Minibinder mutations against a PH domain-containing protein

Target, a PH domain-containing protein: MDVFSRTFLPAAADTGLATQTVSRHMPVFRRCVGSGDATILVTRCSRPDHPIGGDYLMLLTHRRLVVTRQTRVLHRLRLHLNTELRELSNVTWSPDPRSHSLELAATAIDGVRERFLIRTHHPKQVWQLDALLNHAFRTRLRTPAERLVATIGEPPAAARPAVFRPAAVR

Starting binder: VTLEEVIPDPEVREFFAEILADPKSVAFLKKMRRELGRDQLFRFAKENFTEFTDDQIEGFIRVLESQ

This is the structural model for those sequences.
């Protein structure tokens, strides 16, 4: 079942991604995620020290954080970050509704601290983004029992979507 | 044009029916058809809706275009 593709398209629409951007980046993201992994957020972002660029695209799923970059001159697509959420530490974010933005920071397993600036089109979207990040990092990953997914398992049906089946686990 | 007319396999029909039931996905795919053209939409669908034949992807696009 291809849960990723079905959840990615509406998430891309929600953040106003251009169709050319989705056409170029989605195949790269697909190679990074499992077929049973669902999209939480896909959005443009930048480095805080180069905020005007907006050169990056961030994918947050239930299991992974993936960031791609496309250069403006050669249109090369590069994989900047590809990591499991459980391998990240010290995940923090700082909403700034005055600038319609949010800075997300996380430390990868190699000790490198990654920082991304996400701009929204509307001030209220900053709080929607904050709520999504709370769900992904504080609600889903808080309890130790949820990391013991062996009691609940989530066997994705091959080629068959599991979208109608709410997993009581995970 | 319906999915039953163009896609005989019921599991494949169910997958595409779920996409077609989502108004945001339909609007985005229709926007992609308008902005990038049919050939690029076909390649996008083939790359991202894996495990489907060219005929199944073609059938899906025909249904999308008829809506």
């Amino acid at each position: 079942m291809d849960v990723f593709s079905r959840t990615f398209l509406p998430a891309a629409a929600d953040t106003g991604l251009a169709t050319q951007t989705v056409s170029r980046h989605m195949p790269v993201f697909r190679r990074c995620v499992g077929s049973g992994d669902a999209t939480i957020l896909v959005t443009r972002c930048s480095r805080p020290d180069h905020p005007i660029g907006g050169d990056y695209l961030m994918l947050l799923t239930h299991r992974r954080l993936v960031v791609t970059r496309q250069t403006r001159v050669l249109h090369r697509l590069r994989l900047h970050l590809n990591t499991e959420l459980r391998e990240l530490s010290n995940v923090t974010w700082s909403p700034d509704p005055r600038s319609h933005s949010l800075e997300l920071a996380a430390t990868a397993i190699d000790g490198v601290r990654e920082r991304f600036l996400i701009r929204t089109h509307h001030p209220k979207q900053v709080w929607q983004l904050d709520a999504l990040l709370n769900h992904a990092f504080r609600t889903r990953l808080r309890t130790p029992a949820e990391r013991l997914v062996a009691t609940i398992g989530e066997p994705p049906a091959a080629a068959r979507p599991a979208v109608f089946r709410p997993a009581a686990v995970r | 044009v319906t999915l039953e007319e163009v896609i005989p396999d019921p599991e494949v029909r169910e997958f595409f029916a779920e996409i077609l039931a989502d108004p945001k996905s339909v609007a985005f795919l229709k926007k992609m058809r308008r902005e990038l053209g049919r050939d690029q939409l076909f390649r996008f669908a083939k790359e991202n809706f894996t495990e489907f034949t060219d005929d199944q992807i073609e059938g899906f696009i025909r249904v999308l275009e008829s809506q």

All structures and binding outcomes here are computed predictions, not measurements.

1. The first candidate puts methionine in place of binder Ser25, which rests against target Leu9. It shows far poorer predicted binding than the reference (the best design so far, here the starting binder). No reliable pose emerges; methionine may be too long for this spot.

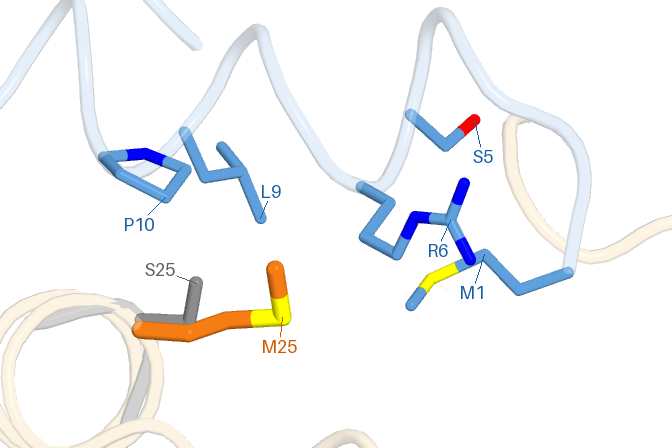
Methionine (orange) in place of binder Ser25 (gray), with target Ser5, Arg6, Leu9 and Pro10 in blue. In every panel, a dashed line is a polar contact in that particular model; the text follows the consensus of the predictions, so the two can differ.

2. Consider alanine in place of Lys46, which makes no lasting target contact, and isoleucine in place of loop residue Thr50, which grazes target Arg30. Predicted affinity is raised, and both mutations enter the reference. Ile50 packs against Arg30, plausibly along its hydrocarbon stem, though neither mutation is tested alone.

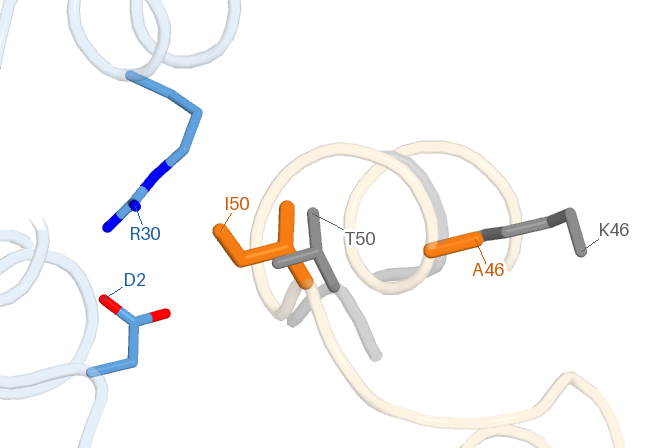
Isoleucine in place of Thr50 and alanine in place of Lys46, with target Asp2 and Arg30.

3. Binder Asn48, in helix 3, touches target Met26 and Pro27 and makes a backbone hydrogen bond to Ser5. With histidine in its place, modelled binding would probably be improved, and this candidate becomes the reference. His48 contacts target Phe4, Ser5, Phe8, Leu9 and Met26 and hydrogen-bonds with Ser5 and Arg30. The ring likely fills this largely hydrophobic pocket better.

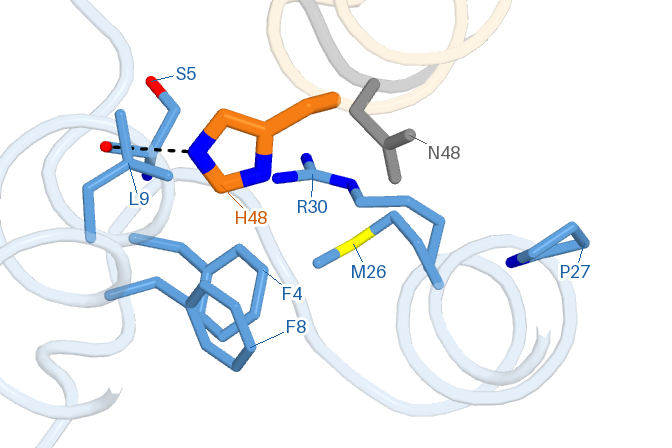
Histidine in place of Asn48, with target Phe4, Ser5, Phe8, Leu9 and Met26.

4. Valine goes in place of loop residue Phe49, which lies against target Ser5. Computed binding after this mutation is much weaker. Val49 scarcely reaches Ser5, suggesting that a short, branched side chain cannot cover the surface the ring does.

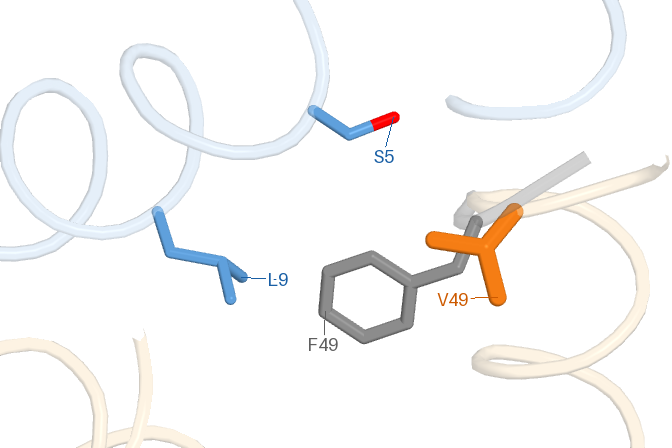
Valine in place of Phe49, with target Ser5 and Leu9.

5. This candidate has methionine in place of Lys24 and tyrosine in place of Glu35, both in helix 2. Lys24 touches target Pro10 and forms a salt bridge with Asp14; Glu35 hydrogen-bonds to target Thr19. The pair is predicted to be strongly affinity-lowering. No dependable pose results, so blaming the loss of either polar interaction is only an inference.

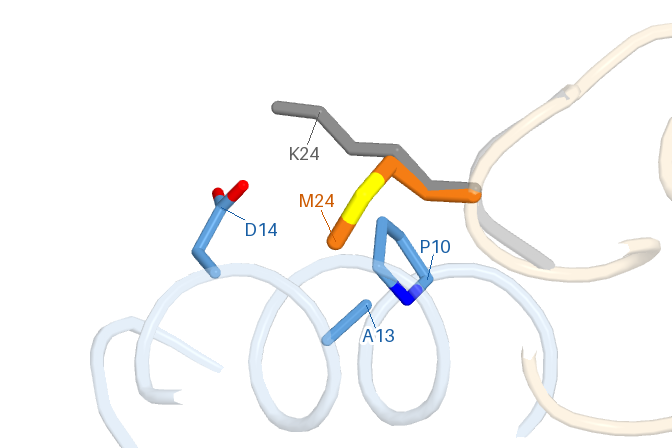
Methionine in place of Lys24, laid onto the reference pose, with target Pro10, Ala13 and Asp14.

6. Binder Glu35 hydrogen-bonds to target Thr19, and binder Glu51 to the backbone of target Asp2. With histidine in place of Glu35 and aspartate in place of Glu51, binding is expected to stay about flat. Both hydrogen bonds disappear, so they probably contribute little, and the reference stays.

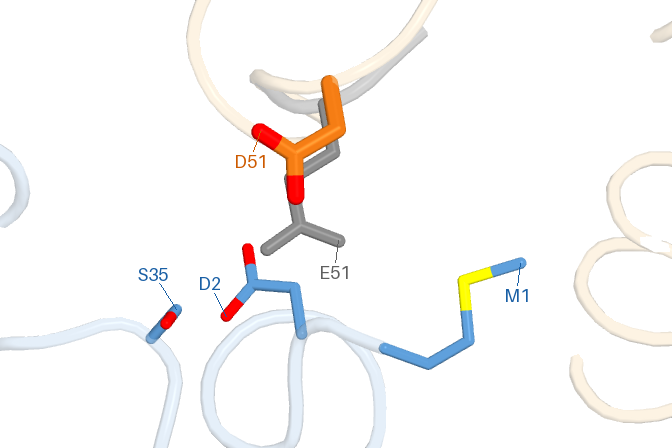
Aspartate in place of Glu51, with target Met1, Asp2 and Ser35.

7. Leucine goes in place of Phe15, which touches target Met1 and Arg6, and proline in place of the pocket residue His48. The candidate shows far poorer predicted binding. Leu15 only brushes Met1, and Pro48 gives up the pocket. Proline may also distort helix 3, since it lacks a backbone amide hydrogen.

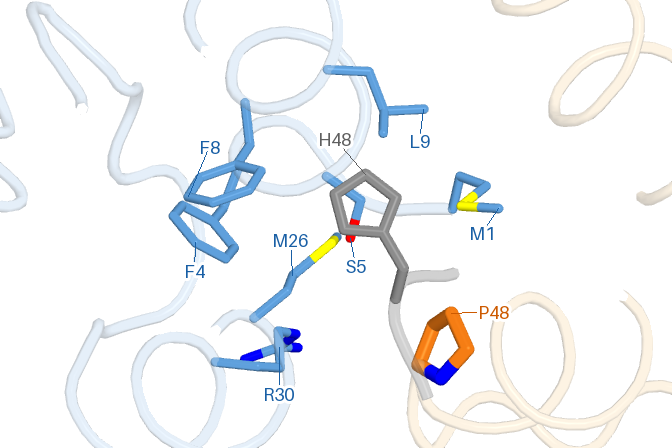
Proline in place of His48, with target Ser5, Phe8, Leu9, Met26 and Arg30.

8. Consider aspartate in place of Phe15, beside target Met1 and Arg6, and glutamine in place of Ile50, beside target Arg30. Predicted affinity is essentially unchanged, and neither is kept. Asp15 hydrogen-bonds to the Met1 backbone, while Gln50 still leans on Arg30. This tolerance at position 15 points toward proline as the larger problem in candidate 7.

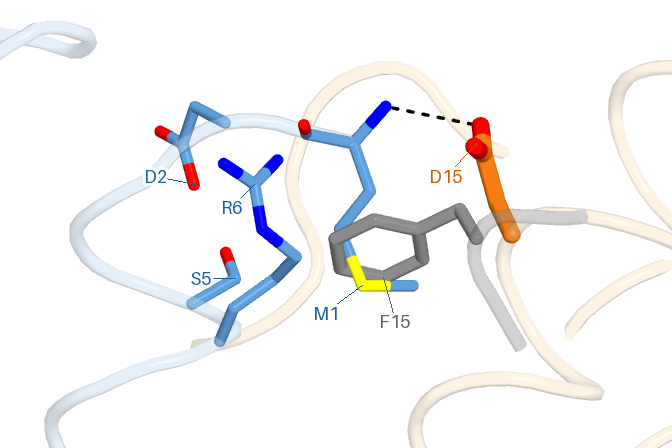
Aspartate in place of Phe15, with target Met1, Asp2, Ser5 and Arg6.

9. Binder Leu29, in helix 2, touches target Leu9. If valine took its place, modelled binding would probably be unaffected, so the reference stands. Val29 still reaches Leu9, which may explain the tolerance, although binder Phe28 loses its own contact there.

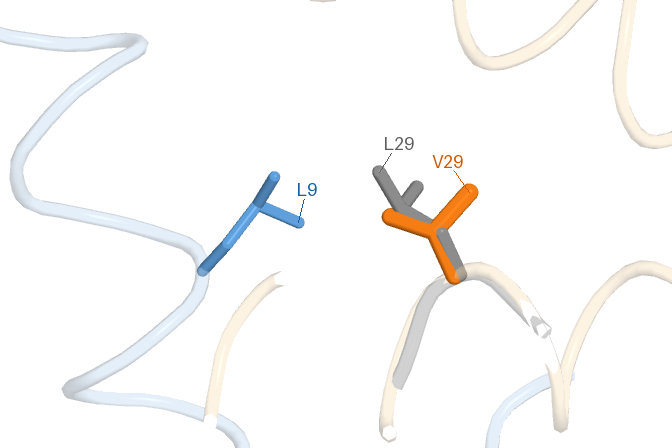
Valine in place of Leu29, with target Leu9.

10. Tryptophan goes in place of Phe44, which sits among target Leu9, Val22, Ser23 and Met26, and arginine in place of Ile50, next to target Arg30. Computed binding afterward is weaker. Trp44 keeps the same partners, but its bulk may displace binder Phe28, which loses target Leu9 and Thr19. Arg50 hydrogen-bonds to the Arg30 backbone yet brings two positive charges together, so either mutation could be responsible.

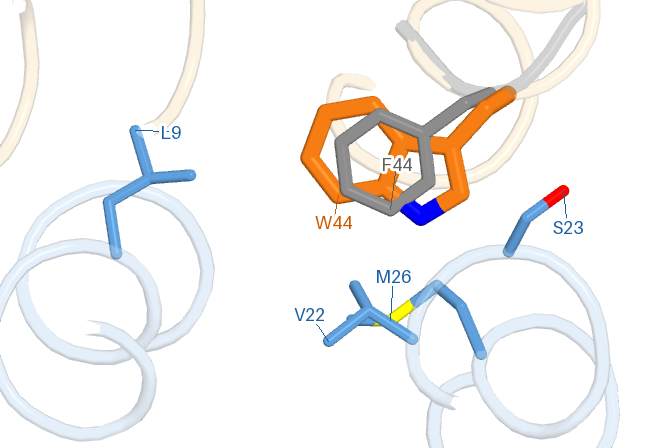
Tryptophan in place of Phe44, with target Leu9, Val22, Ser23 and Met26.

11. Threonine goes in place of Gln40, a helix 3 residue that hydrogen-bonds to target Ser23. The mutation is predicted to be affinity-preserving and is not carried forward. The shorter Thr40 loses the bond, which therefore seems dispensable.

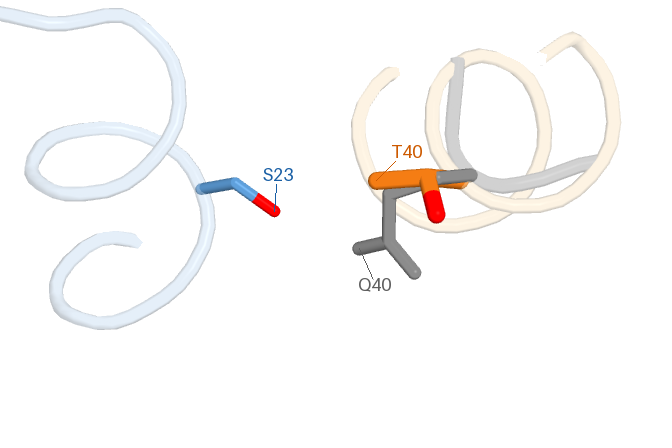
Threonine in place of Gln40, with target Ser23.

12. If tyrosine is put in place of Phe44, in helix 3 against target Leu9, Val22, Ser23 and Met26, binding is expected to go down. Tyr44 retains those neighbours, while binder His48 loses target Phe4. The added hydroxyl is probably costly to bury in this mostly nonpolar site.

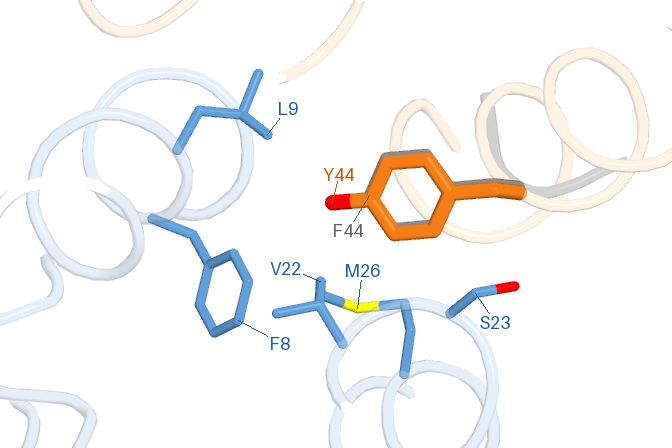
Tyrosine in place of Phe44, with target Phe8, Leu9, Val22, Ser23 and Met26.

13. Isoleucine goes in place of His48, in the pocket around target Phe8, Leu9 and Met26, and valine in place of Ile57, a helix 4 residue without lasting target contact. The candidate shows better predicted binding and becomes the reference. Ile48 holds the pocket despite losing Phe4 and the Ser5 hydrogen bond, and binder Ile19 and Phe49 now reach Leu9. A fully nonpolar side chain likely suits this site, though Val57, still off the interface, may help indirectly.

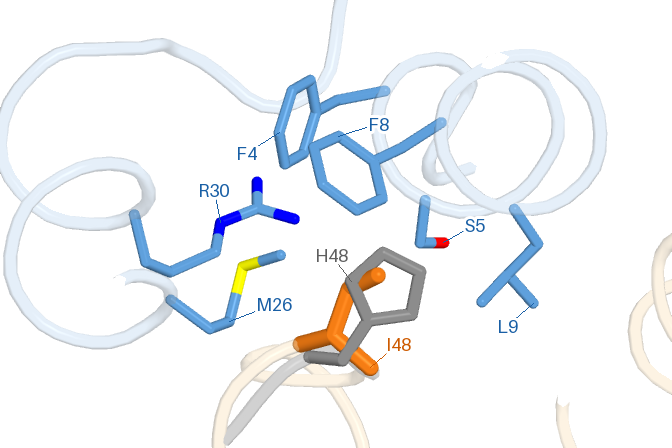
Isoleucine in place of His48, with target Ser5, Phe8, Leu9 and Met26.

14. Consider arginine in place of Glu11, which skims target Met1, and aspartate in place of Glu47, which lies on target Met26 and Pro27. Predicted affinity is neither clearly raised nor lowered, and the reference stays. Both new residues make only glancing contact, suggesting that these positions are peripheral.

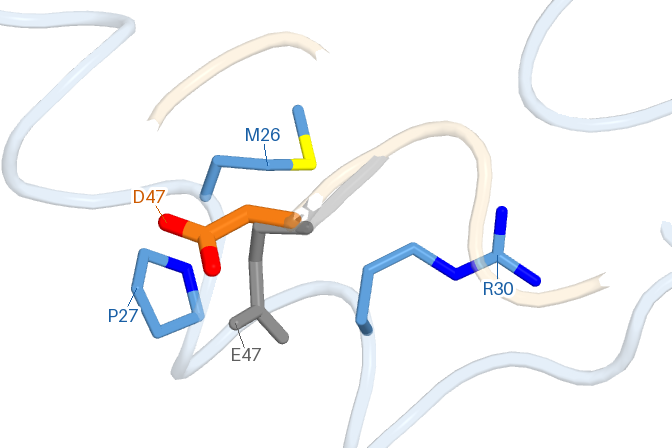
Aspartate in place of Glu47, with target Met26, Pro27 and Arg30.

15. Binder Lys24 meets target Pro10 and Asp14, and binder Lys31 meets target Thr19. With tyrosine in place of Lys24 and threonine in place of Lys31, modelled binding would probably be severely compromised. Thr31 keeps its contact, but Tyr24 shifts to target Ala13 and cannot form the salt bridge. Together with candidate 5, this suggests the charge pair matters, although Lys24 is never changed alone.

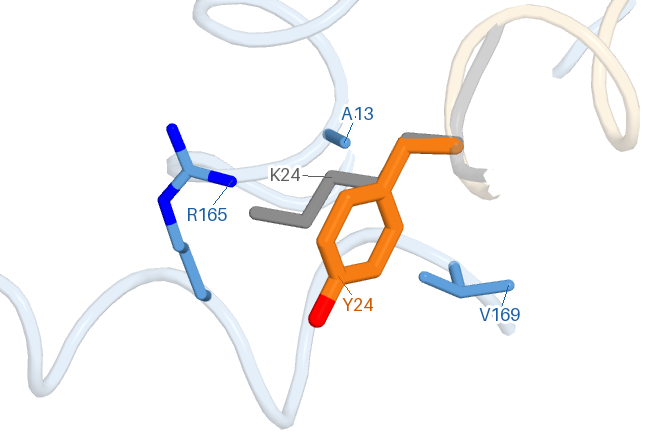
Tyrosine in place of Lys24, with the old binder laid onto the new pose and target Ala13, Arg165 and Val169 drawn.

16. In the loop, proline goes in place of Ile50, which touches target Arg30, and aspartate in place of Glu51, now hydrogen-bonded to target Ser35. Computed binding afterward is about the same, and neither is kept. Pro50 maintains the Arg30 contact while Asp51 lets go of the target, so this stretch appears permissive.

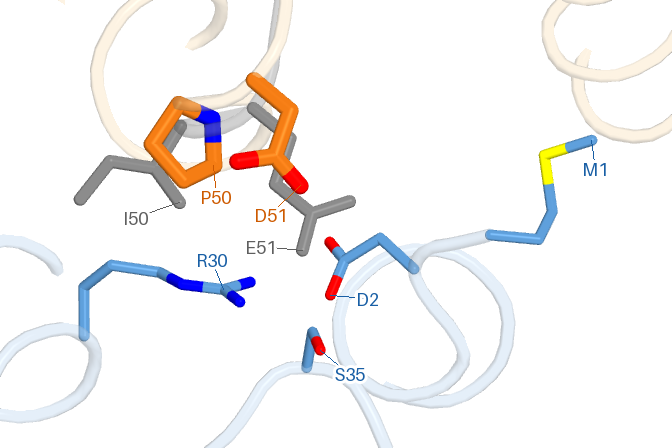
Proline in place of Ile50 and aspartate in place of Glu51, with target Arg30 and Ser35.

17. Leucine goes in place of Phe28, which spans target Leu9, Ala12, Ala13, Thr19 and Val22, and proline in place of the pocket residue Ile48. The pair is predicted to be strongly affinity-lowering. Leu28 retains only Leu9 and Val22, and Pro48 again vacates the pocket. Both losses of packing probably contribute.

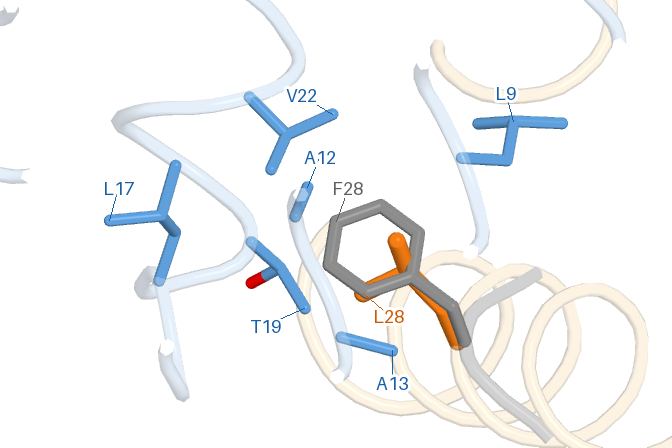
Leucine in place of Phe28, with target Leu9, Ala12, Ala13, Thr19 and Val22.

18. Tyrosine again goes in place of Phe44, among target Leu9, Val22, Ser23 and Met26, this time alongside binder Ile48. Binding is expected to go down sharply. Tyr44 keeps its partners, but binder Phe28 loses Leu9. A buried hydroxyl remains the likely cost; the contacts do not clearly explain the larger drop.

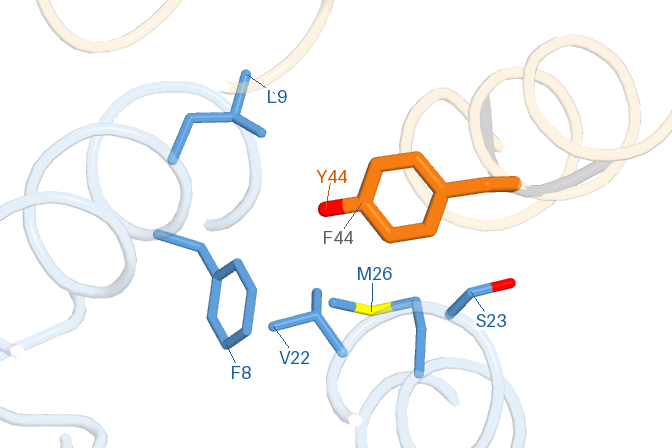
Tyrosine in place of Phe44, with target Phe8, Leu9, Val22, Ser23 and Met26.

19. Asparagine goes in place of the pocket residue Ile48, and alanine in place of loop residue Phe52, which touches target Met1. The candidate shows poorer predicted binding. Asn48 makes backbone hydrogen bonds to target Ser5 and Arg30 but misses Phe8 and Leu9, while Ala52 loses Met1. Reduced hydrophobic contact at either position could account for this.

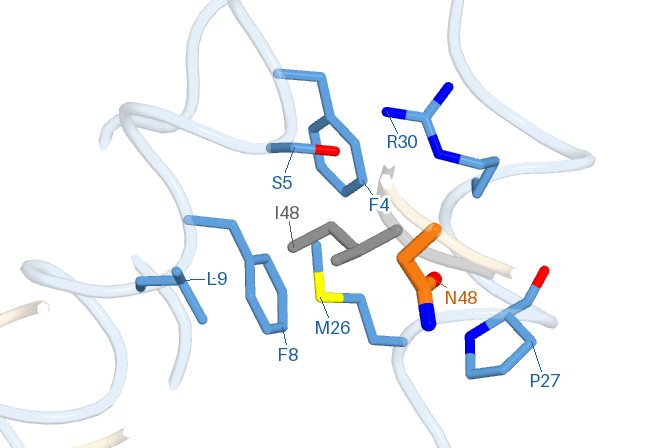
Asparagine in place of Ile48, with target Ser5, Phe8, Leu9, Met26 and Arg30.

The best design overall is candidate 13: VTLEEVIPDPEVREFFAEILADPKSVAFLKKMRRELGRDQLFRFAAEIFIEFTDDQVEGFIRVLESQ

It carries alanine in place of Lys46, isoleucine in place of both Asn48 and Thr50, and valine in place of Ile57. Its interface is confidently modelled, and its predicted binding is far better than the starting binder's.

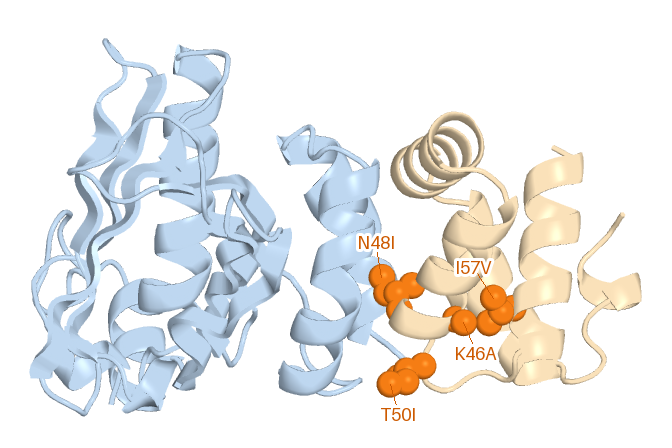
The whole final complex, with the target pale blue, the binder pale orange and the mutated side chains as orange spheres.

The predictions favor close nonpolar packing around target Phe8, Leu9, Val22 and Met26. On the binder, that means phenylalanine at 44 and a pocket-filling residue such as isoleucine at 48, supported by phenylalanine at 49 and probably at 28. They also favor a small residue at 25 and, judging from paired mutations, lysine at 24 opposite target Asp14. Position 50 can meet target Arg30 with isoleucine, glutamine or proline, while the hydrogen bonds from binder positions 35, 40 and 51 appear optional. The predictions disfavor tyrosine at 44, methionine at 25 and valine at 49. Paired mutations also argue against proline or asparagine at 48, tryptophan at 44 and a positive charge at 50.